The binder covers a mostly helical surface of its target, a DUF3263 domain-containing protein from Tessaracoccus sp. OH4464_COT-324, along with a loop near the target's N-terminus. The surface mixes hydrophobic, polar and charged side chains, and the binder is an 85-residue helical minibinder.

Target sequence: MVGNGANDWGQLSAHDAAVLDFEDSWDRTSSPKDQAIMERFGCSSAAYYQRLNLLLDDPAALSYKPVLVKRLLRLRSQRQVARGSELLR

Starting binder: SLSEEEVKRLLKQGRRMYRKGMRYIERVLANANGGNAGIEKRKARRRARKLIRFLDILEDEVEDEDIKREIRRMMRRLRRELRRL

Co-folded model of the target and the binder:
């Protein structure tokens, strides 16, 4: 659900900023990401990625970390295209 | 570089935030003599700068020149209001 109500006029919560900071700094050579997410946020990977996906549609997130958010938007678009191709087969 | 679909989503959000932002700034300026005026002006300035940054980034991703001009107009109006805050 891409919510038009996700836009609180220009404000990014401390929690949401931490999610973006963690995603931006994550190093794949470290511990398993699922474990690091649980340690840092106390939530499942599914919950973490659900929140991150909502943040990609939030203008405050884009202005906070534009390089990261644009990269993640491109990846999301690539996954959506791949799913469409699979459905047509 | 962003897909057409992602640009459309961001543009819809940008237009909505612009309308909300302009109304909010007008309310803050109308209440300039209130007890919390300094705090509210600082909040409005911070939020306007973030919205201008978002619109600037979005303009770079848009190919349509008419839409680029619309985005530039929104930024100009926000910058004008920022000077009043």
């Amino acid at each position: 659900m891409v919510g038009n109500g996700a836009n609180d006029w220009g404000q990014l919560s401390a929690h949401d900023a931490a999610v973006l900071d963690f995603e931006d700094s994550w190093d794949r050579t470290s511990s398993p990401k699922d474990q690091a997410i649980m340690e840092r946020f106390g939530c499942s990977s599914a919950a973490y990625y659900q929140r991150l996906n909502l943040l990609l549609d939030d203008p405050a997130a884009l202005s906070y970390k534009p390089v990261l958010v644009k990269r993640l938007l491109r990846l999301r678009s690539q996954r959506q295209v791949a799913r469409g191709s699979e459905l047509l087969r | 570089s962003l897909s057409e679909e992602e640009v459309k989503r961001l543009l819809k959000q940008g237009r909505r935030m612009y309308r909300k932002g302009m109304r909010y700034i007008e309310r803050v300026l109308a209440n300039a003599n209130g007890g919390n005026a300094g705090i509210e002006k600082r909040k409005a300035r911070r939020r306007a700068r973030k919205l201008i940054r978002f619109l600037d980034i979005l303009e770079d991703e848009v190919e349509d020149e008419d839409i680029k001009r619309e985005i530039r107009r929104m930024m100009r109006r926000l910058r004008r209001e920022l000077r009043r805050l």

All structures here are computed, and every verdict on binding is a prediction drawn from a modeled interface, not a measurement. Each candidate adds swaps to the incumbent, the best design so far, and is compared with it.

Does L10P damage the predicted interface? Yes, binding likely suffers. Leu10, in the binder's first helix, only grazes the target's Leu56, Leu62 and Leu73. Proline rests against target Asp57 instead, and the binder's Ser3 loses its hydrogen bond to target Ser77. Proline has no backbone NH to donate, so it may distort this helix.

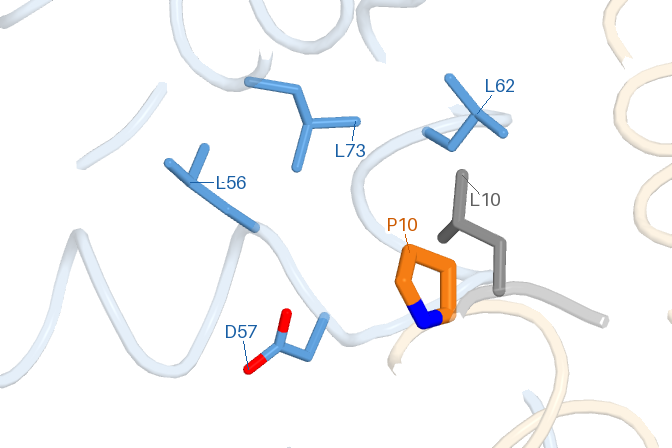
L10P near target Leu56, Asp57, Leu62 and Leu73, with the old side chain gray, the new one orange and the target's residues blue. Only one of the repeated predictions is pictured each time, with dashes for its possible hydrogen bonds; the text counts only contacts that most of the models share.

Is Q13T/R16S expected to retain less affinity than the incumbent? Yes, far less. In the first helix, Gln13 lies against target Pro59, while Arg16 has no lasting partner. The candidate cannot be placed reliably on the target. Threonine and serine both favor helices less than the residues they replace, but neither swap can be singled out.

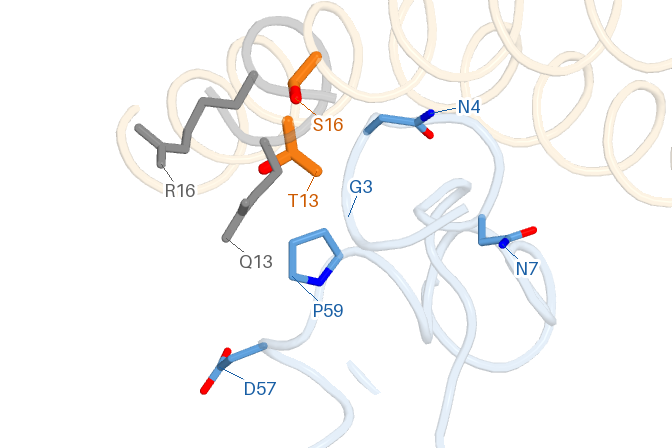
Q13T/R16S with target Asn7, Asp57 and Pro59.

Would E6D count as affinity-maturing? No, predicted affinity erodes sharply. Glu6, early in the first helix, packs against the target's Leu73, forms a salt bridge with Arg76 and hydrogen-bonds to Ser77, despite lying near the like-charged Asp57. With aspartate, no dependable bound structure emerges. The charge is the same, so shorter reach may matter in this design.

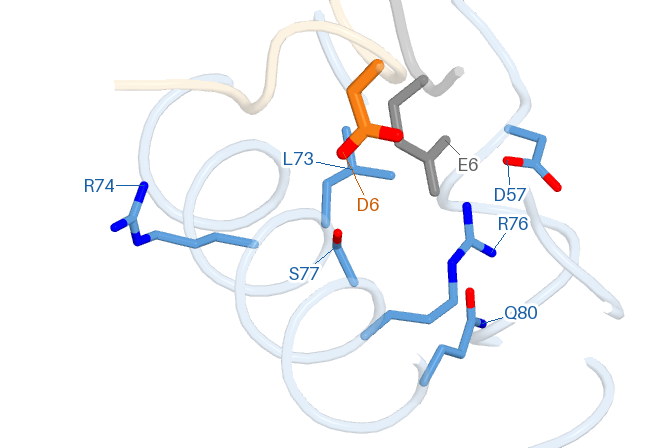
E6D with target Asp57, Leu73, Arg76 and Ser77.

Is L10K/R47Y/K50D/F54K predicted to be the better binder? No, it is predicted to be far worse. In the second helix, Arg47 engages target Trp9 and Gln11, Lys50 brushes Gly10 and Ser63, and Phe54 covers Pro59 and Leu62. The candidate has no convincing placement. Putting charges where Leu10 and Phe54 faced hydrophobic surface is a plausible cause, though the swaps cannot be separated.

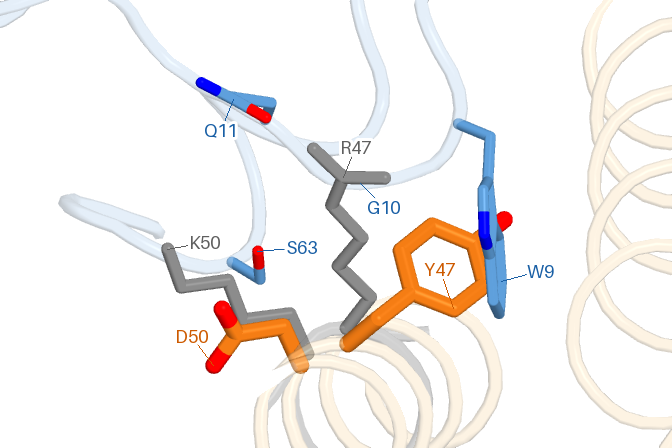
R47Y/K50D laid onto the earlier design's pose, with target Trp9, Gly10, Gln11 and Ser63.

Does K12Q/L51A harm the modeled interface? Yes, binding likely suffers badly. Lys12, in the first helix, makes no regular contact, whereas Leu51, in the second, leans on target Trp9. How the candidate would sit is left uncertain. Alanine may be too small to support the tryptophan ring, although K12Q could contribute.

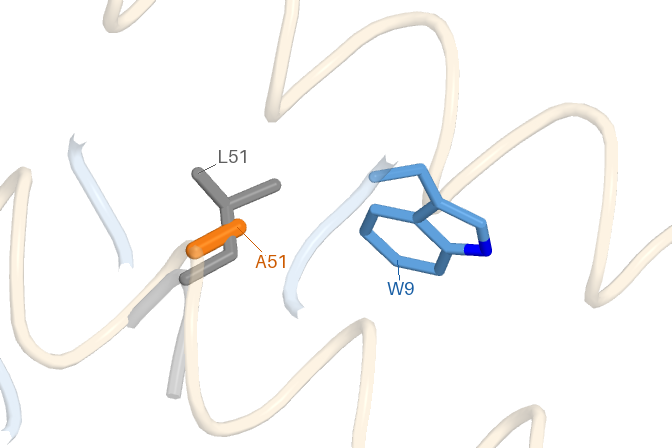
L51A laid onto the earlier design's pose, beside target Trp9.

Does E6D/Q13H keep less predicted affinity than the incumbent? Yes, much less. It alters the first-helix residues facing target Arg76 and Pro59, and again yields no trustworthy complex. E6D does as much alone, so little can be learned about the histidine.

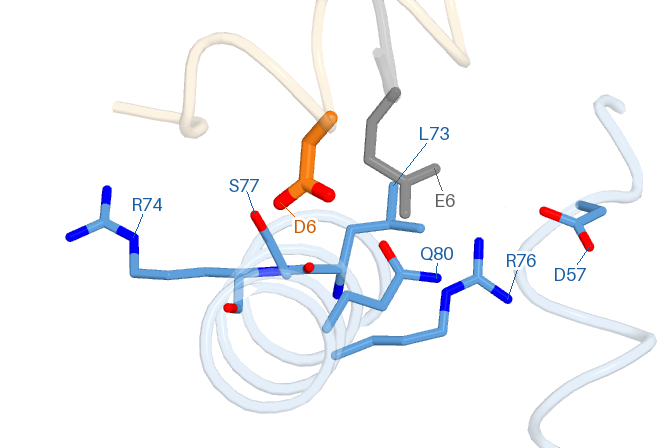
E6D with target Leu73, Arg76 and Ser77.

Would K50S be considered an affinity-maturing swap? Yes, predicted affinity rises greatly, and this candidate becomes the incumbent. Lys50, in the second helix, makes only glancing contact with target Gly10 and Ser63. Serine hydrogen-bonds to Ser63 through both side chain and backbone, and the binder's Arg53 shifts its bond from that residue's backbone to its side chain. A small hydroxyl seems to fit this close approach better than a long, charged chain.

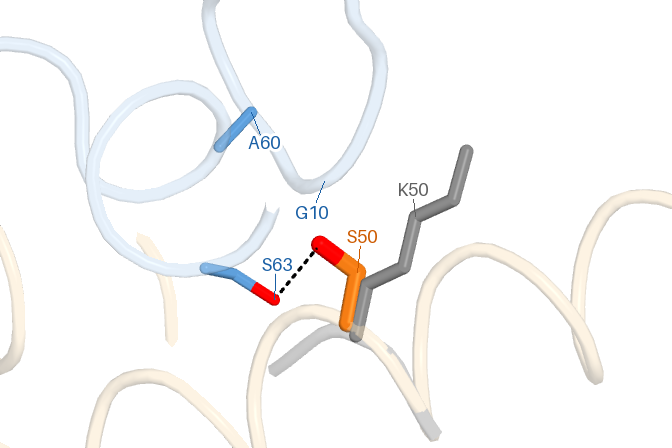
K50S with target Gly10, Ala60 and Ser63.

Does Q13A/Y24H come out as the better binder? Yes, it is predicted better, and both swaps are carried forward. In the first helix, Ala13 keeps the packing that glutamine had on target Pro59. Tyr24 simply rested on target Trp9, while His24 also hydrogen-bonds to it and reaches Asn7. The binder's Met17 gains contact with target Gly10. A compact polar ring may suit this loop, but the swaps share the credit.

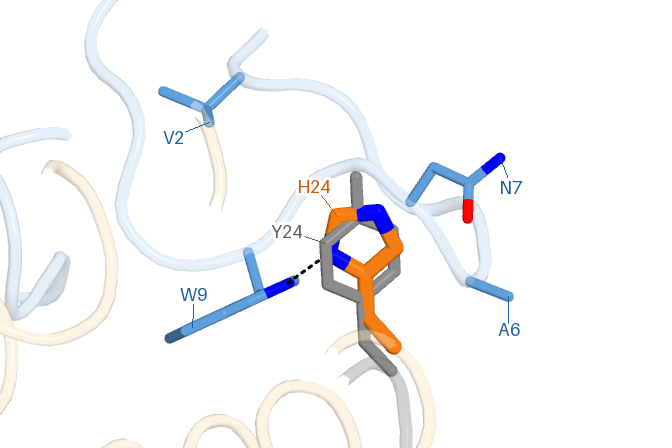
Y24H with target Ala6, Asn7 and Trp9.

Does Y18V/K43R/R47N/R53T damage the interface in the model? No, it likely benefits binding, and this is the new incumbent. Position 18, in the first helix, stays clear of the target. In the second helix, Arg43 skims target Asn7 and Gln11, which lysine did not. Asn47 gives up arginine's bonds to Gln11 and the Asn7 backbone, but bonds to the Trp9 backbone and still packs on that residue. Thr53 trades a hydrogen bond to target Ser63 for packing, and the binder's Ser50 gains a bond to the target's Gly10 backbone. Shorter side chains may let the loop settle closer, though no swap is tested alone.

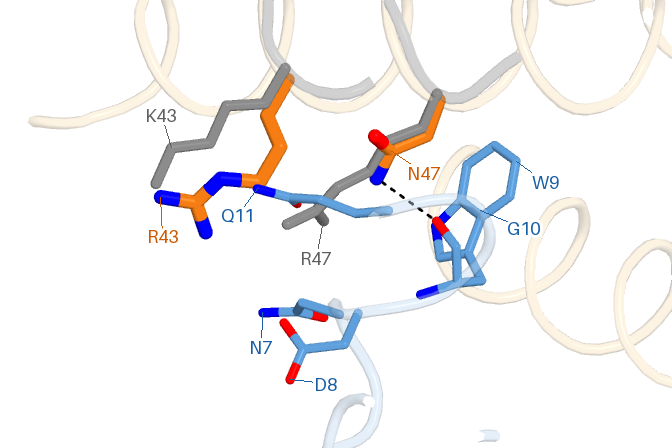
R47N/K43R with target Asn7, Trp9, Gly10 and Gln11.

Is E6D/R46E computed to hold less affinity than the incumbent? No, it holds about the same, and the incumbent stays. Asp6 keeps glutamate's contacts with target Leu73 and Arg76, but both it and the binder's Ser3 lose their bonds to Ser77. Position 46, in the second helix, has no steady partner either way. E6D no longer upsets the complex, perhaps because the interface is now better anchored elsewhere.

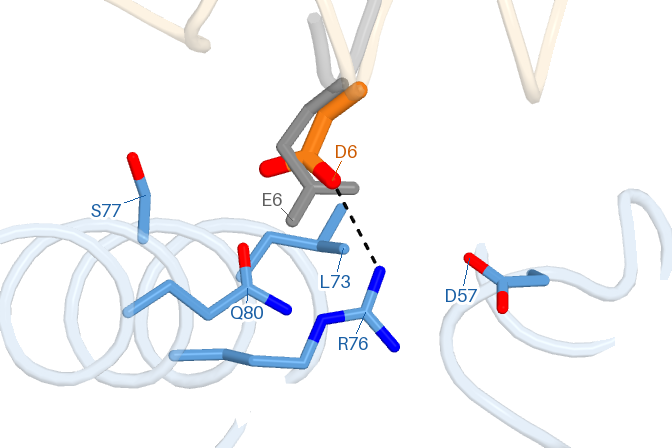
E6D with target Asp57, Leu73, Arg76 and Ser77.

Would S3Y/R9Y/T53L/F54V mature affinity? No, predicted affinity erodes. In the binder's opening loop, Tyr3 replaces serine's hydrogen bond to target Ser77 with packing on Leu73 and Arg74. In the first helix, Tyr9 forfeits arginine's salt bridge to target Asp57. Leu53 meets target Ser63 as threonine did, while Val54 keeps Pro59 but exchanges Leu62 for Ser63. Lost polar bonds and thinner hydrophobic cover could both contribute.

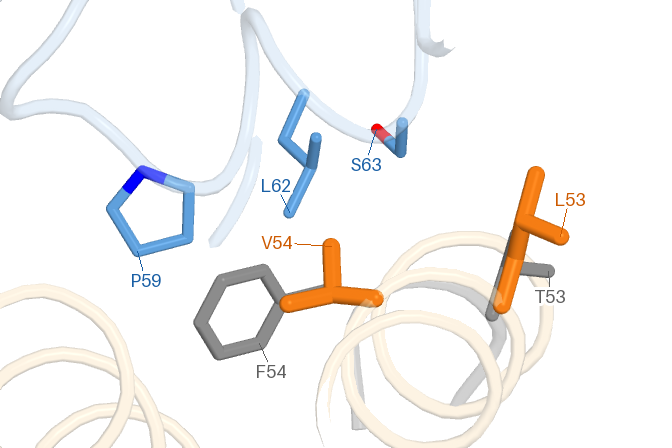
F54V/T53L with target Pro59, Leu62 and Ser63.

Is L2K/F54V predicted to bind better? No, far worse. Leu2, in the opening loop, lies on target Lys70 and Leu73, whereas lysine moves to Ser77 and Val81, possibly repelled by the basic residues nearby. Val54 again leaves target Leu62, and the binder's Glu6 and Ser50 lose their bonds to target Ser77 and Gly10, respectively. Both candidates with F54V fall behind, which suggests, without proving, that the larger ring is useful.

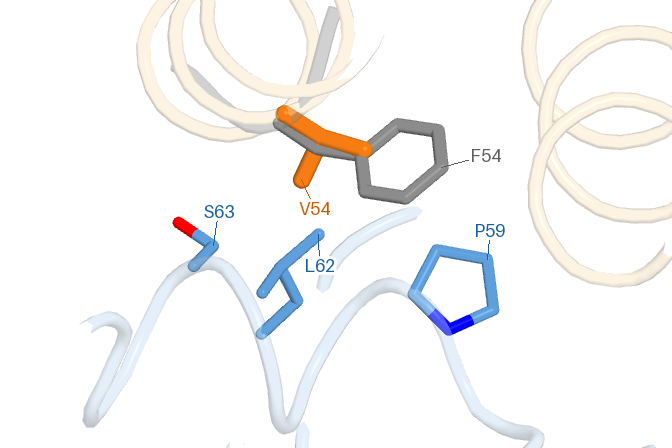
F54V with target Pro59, Leu62 and Ser63.

Does S1M/E6T/H24F/N47R weaken the predicted interface? Yes, binding likely suffers. The binder's first residue only brushes target Arg74 in either form. Thr6 keeps target Leu73 and Ser77 but cannot form the salt bridge to Arg76. Phe24 stays on target Trp9 without histidine's hydrogen bond or its contact with Asn7. Arg47 bonds to target Asn7 and Gln11 in place of the Trp9 backbone. The loss of hydrogen bonds around Trp9 may be part of the cost.

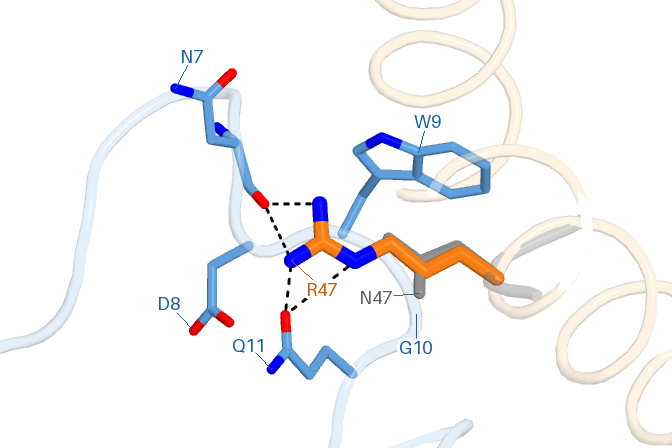
N47R with target Asn7, Trp9 and Gln11.

Is L10Y/A13I/M17H/I57Q expected to retain less affinity than the incumbent? Yes, far less. Tyr10 reaches further than leucine, bonding to the target's Leu56 backbone and packing on the surrounding residues. Ile13 stays on target Pro59, while His17, also in the first helix, keeps Trp9 and Pro59 but loses Met1 and Gly10. In the second helix, Gln57 keeps isoleucine's contacts with target Leu62 and Pro66 and adds a bond to Lys70. The binder's Glu6 lets go of target Ser77. These contacts do not readily explain so large a drop, though crowding or polar groups on hydrophobic surface might.

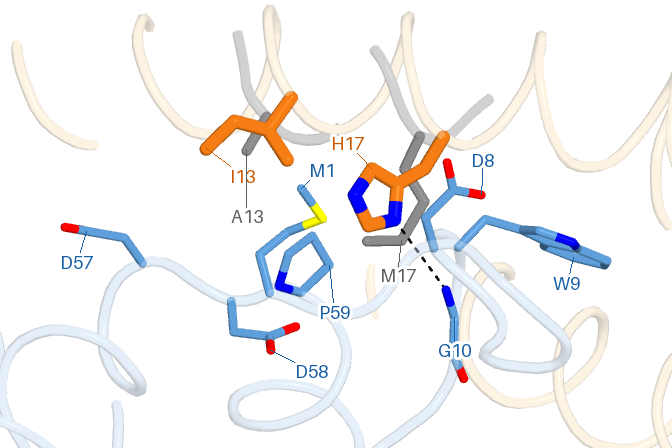
M17H/A13I with target Met1, Trp9, Gly10 and Pro59.

Would N47R/S50P/I52L/T53R be an affinity-maturing change? No, modeled affinity declines. All these swaps lie in the second helix. Arg47 bonds to target Gln11 instead of the Trp9 backbone. Pro50 keeps a backbone bond to target Ser63 but lacks serine's other bonds to Ser63 and Gly10, and may strain the helix. Position 52 remains out of contact, and Arg53 only grazes target Ser63 and Pro66. The result fits a preference for small polar residues here.

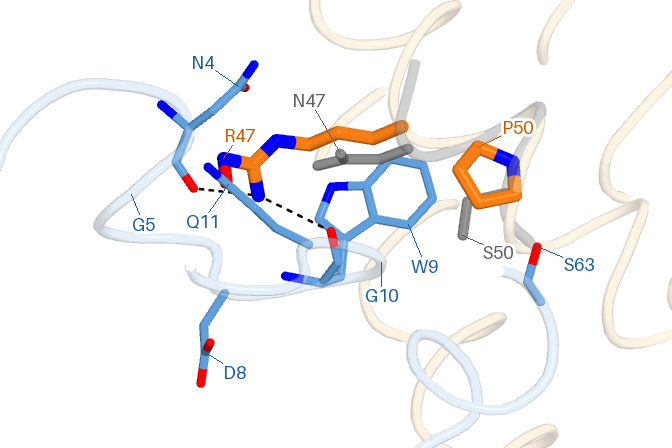
N47R/S50P with target Trp9, Gly10, Gln11 and Ser63.

Is L51V/L82Y predicted to be the better binder? No, it is predicted comparable, so the incumbent stands. Val51 packs on target Trp9 as leucine does, and the binder's Asn47 adds a bond to the target's Asn7 backbone. Position 82, in the third helix, has no steady target contact before or after. Valine seems to supply enough hydrophobic bulk beside the tryptophan.

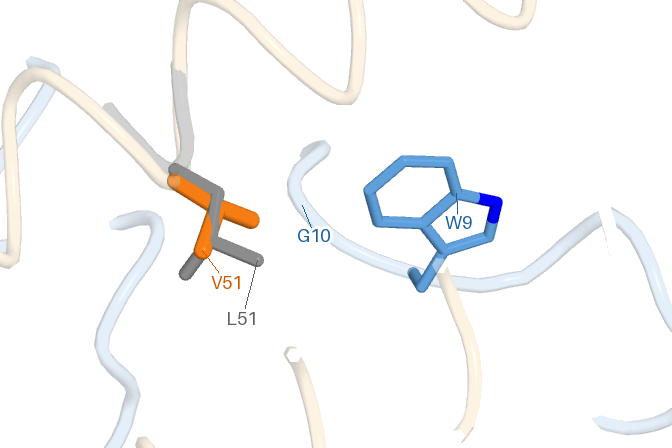
L51V with target Trp9 and Gly10.

The best design overall carries Q13A/Y18V/Y24H/K43R/R47N/K50S/R53T. It has a confidently modeled interface and is predicted to bind far better than the starting binder.

Final binder: SLSEEEVKRLLKAGRRMVRKGMRHIERVLANANGGNAGIEKRRARRNARSLITFLDILEDEVEDEDIKREIRRMMRRLRRELRRL

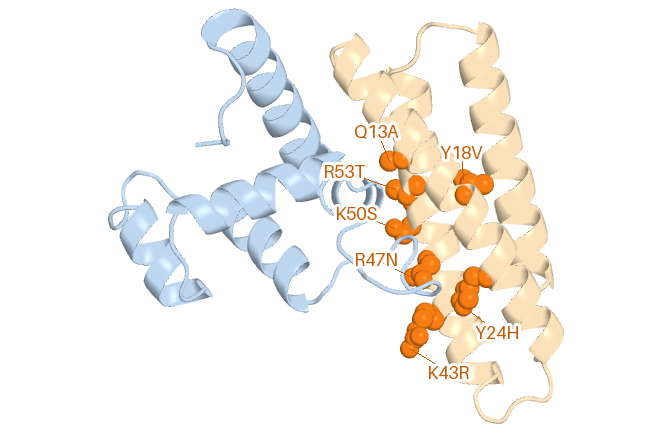
The whole final complex, with the target pale blue, the binder pale orange and side chains that differ from the start as orange spheres.

What does this target want from a binder? The predictions favor surrounding its Trp9 with hydrophobic side chains, including binder Met17, Ile25 and a leucine or valine at 51, with His24 and Asn47 supplying hydrogen bonds. The clearest single gain is a small hydroxyl at binder position 50, where serine links target Ser63 and Gly10, with Thr53 alongside. Over the target's Pro59, Leu62 and Pro66, the favored arrangement is a small Ala13, an aromatic Phe54 and an aliphatic Ile57. Toward the target's Lys70 to Ser77, it is binder Leu2 for packing, Ser3 for hydrogen bonding, and acidic residues at 6 and 61 facing target Arg76 and Lys70, with glutamate the safer choice at 6. Binder Arg9 pairs with target Asp57.

The predictions argue against proline in the contacting helices, lysine at 50, and charged or smaller replacements for binder Leu2 and Phe54. They also cast doubt on alanine at 51 and a return to arginine at 47. Apart from L10P, E6D and K50S, these preferences rest on grouped swaps or modeled contacts, so they are less certain for any one position.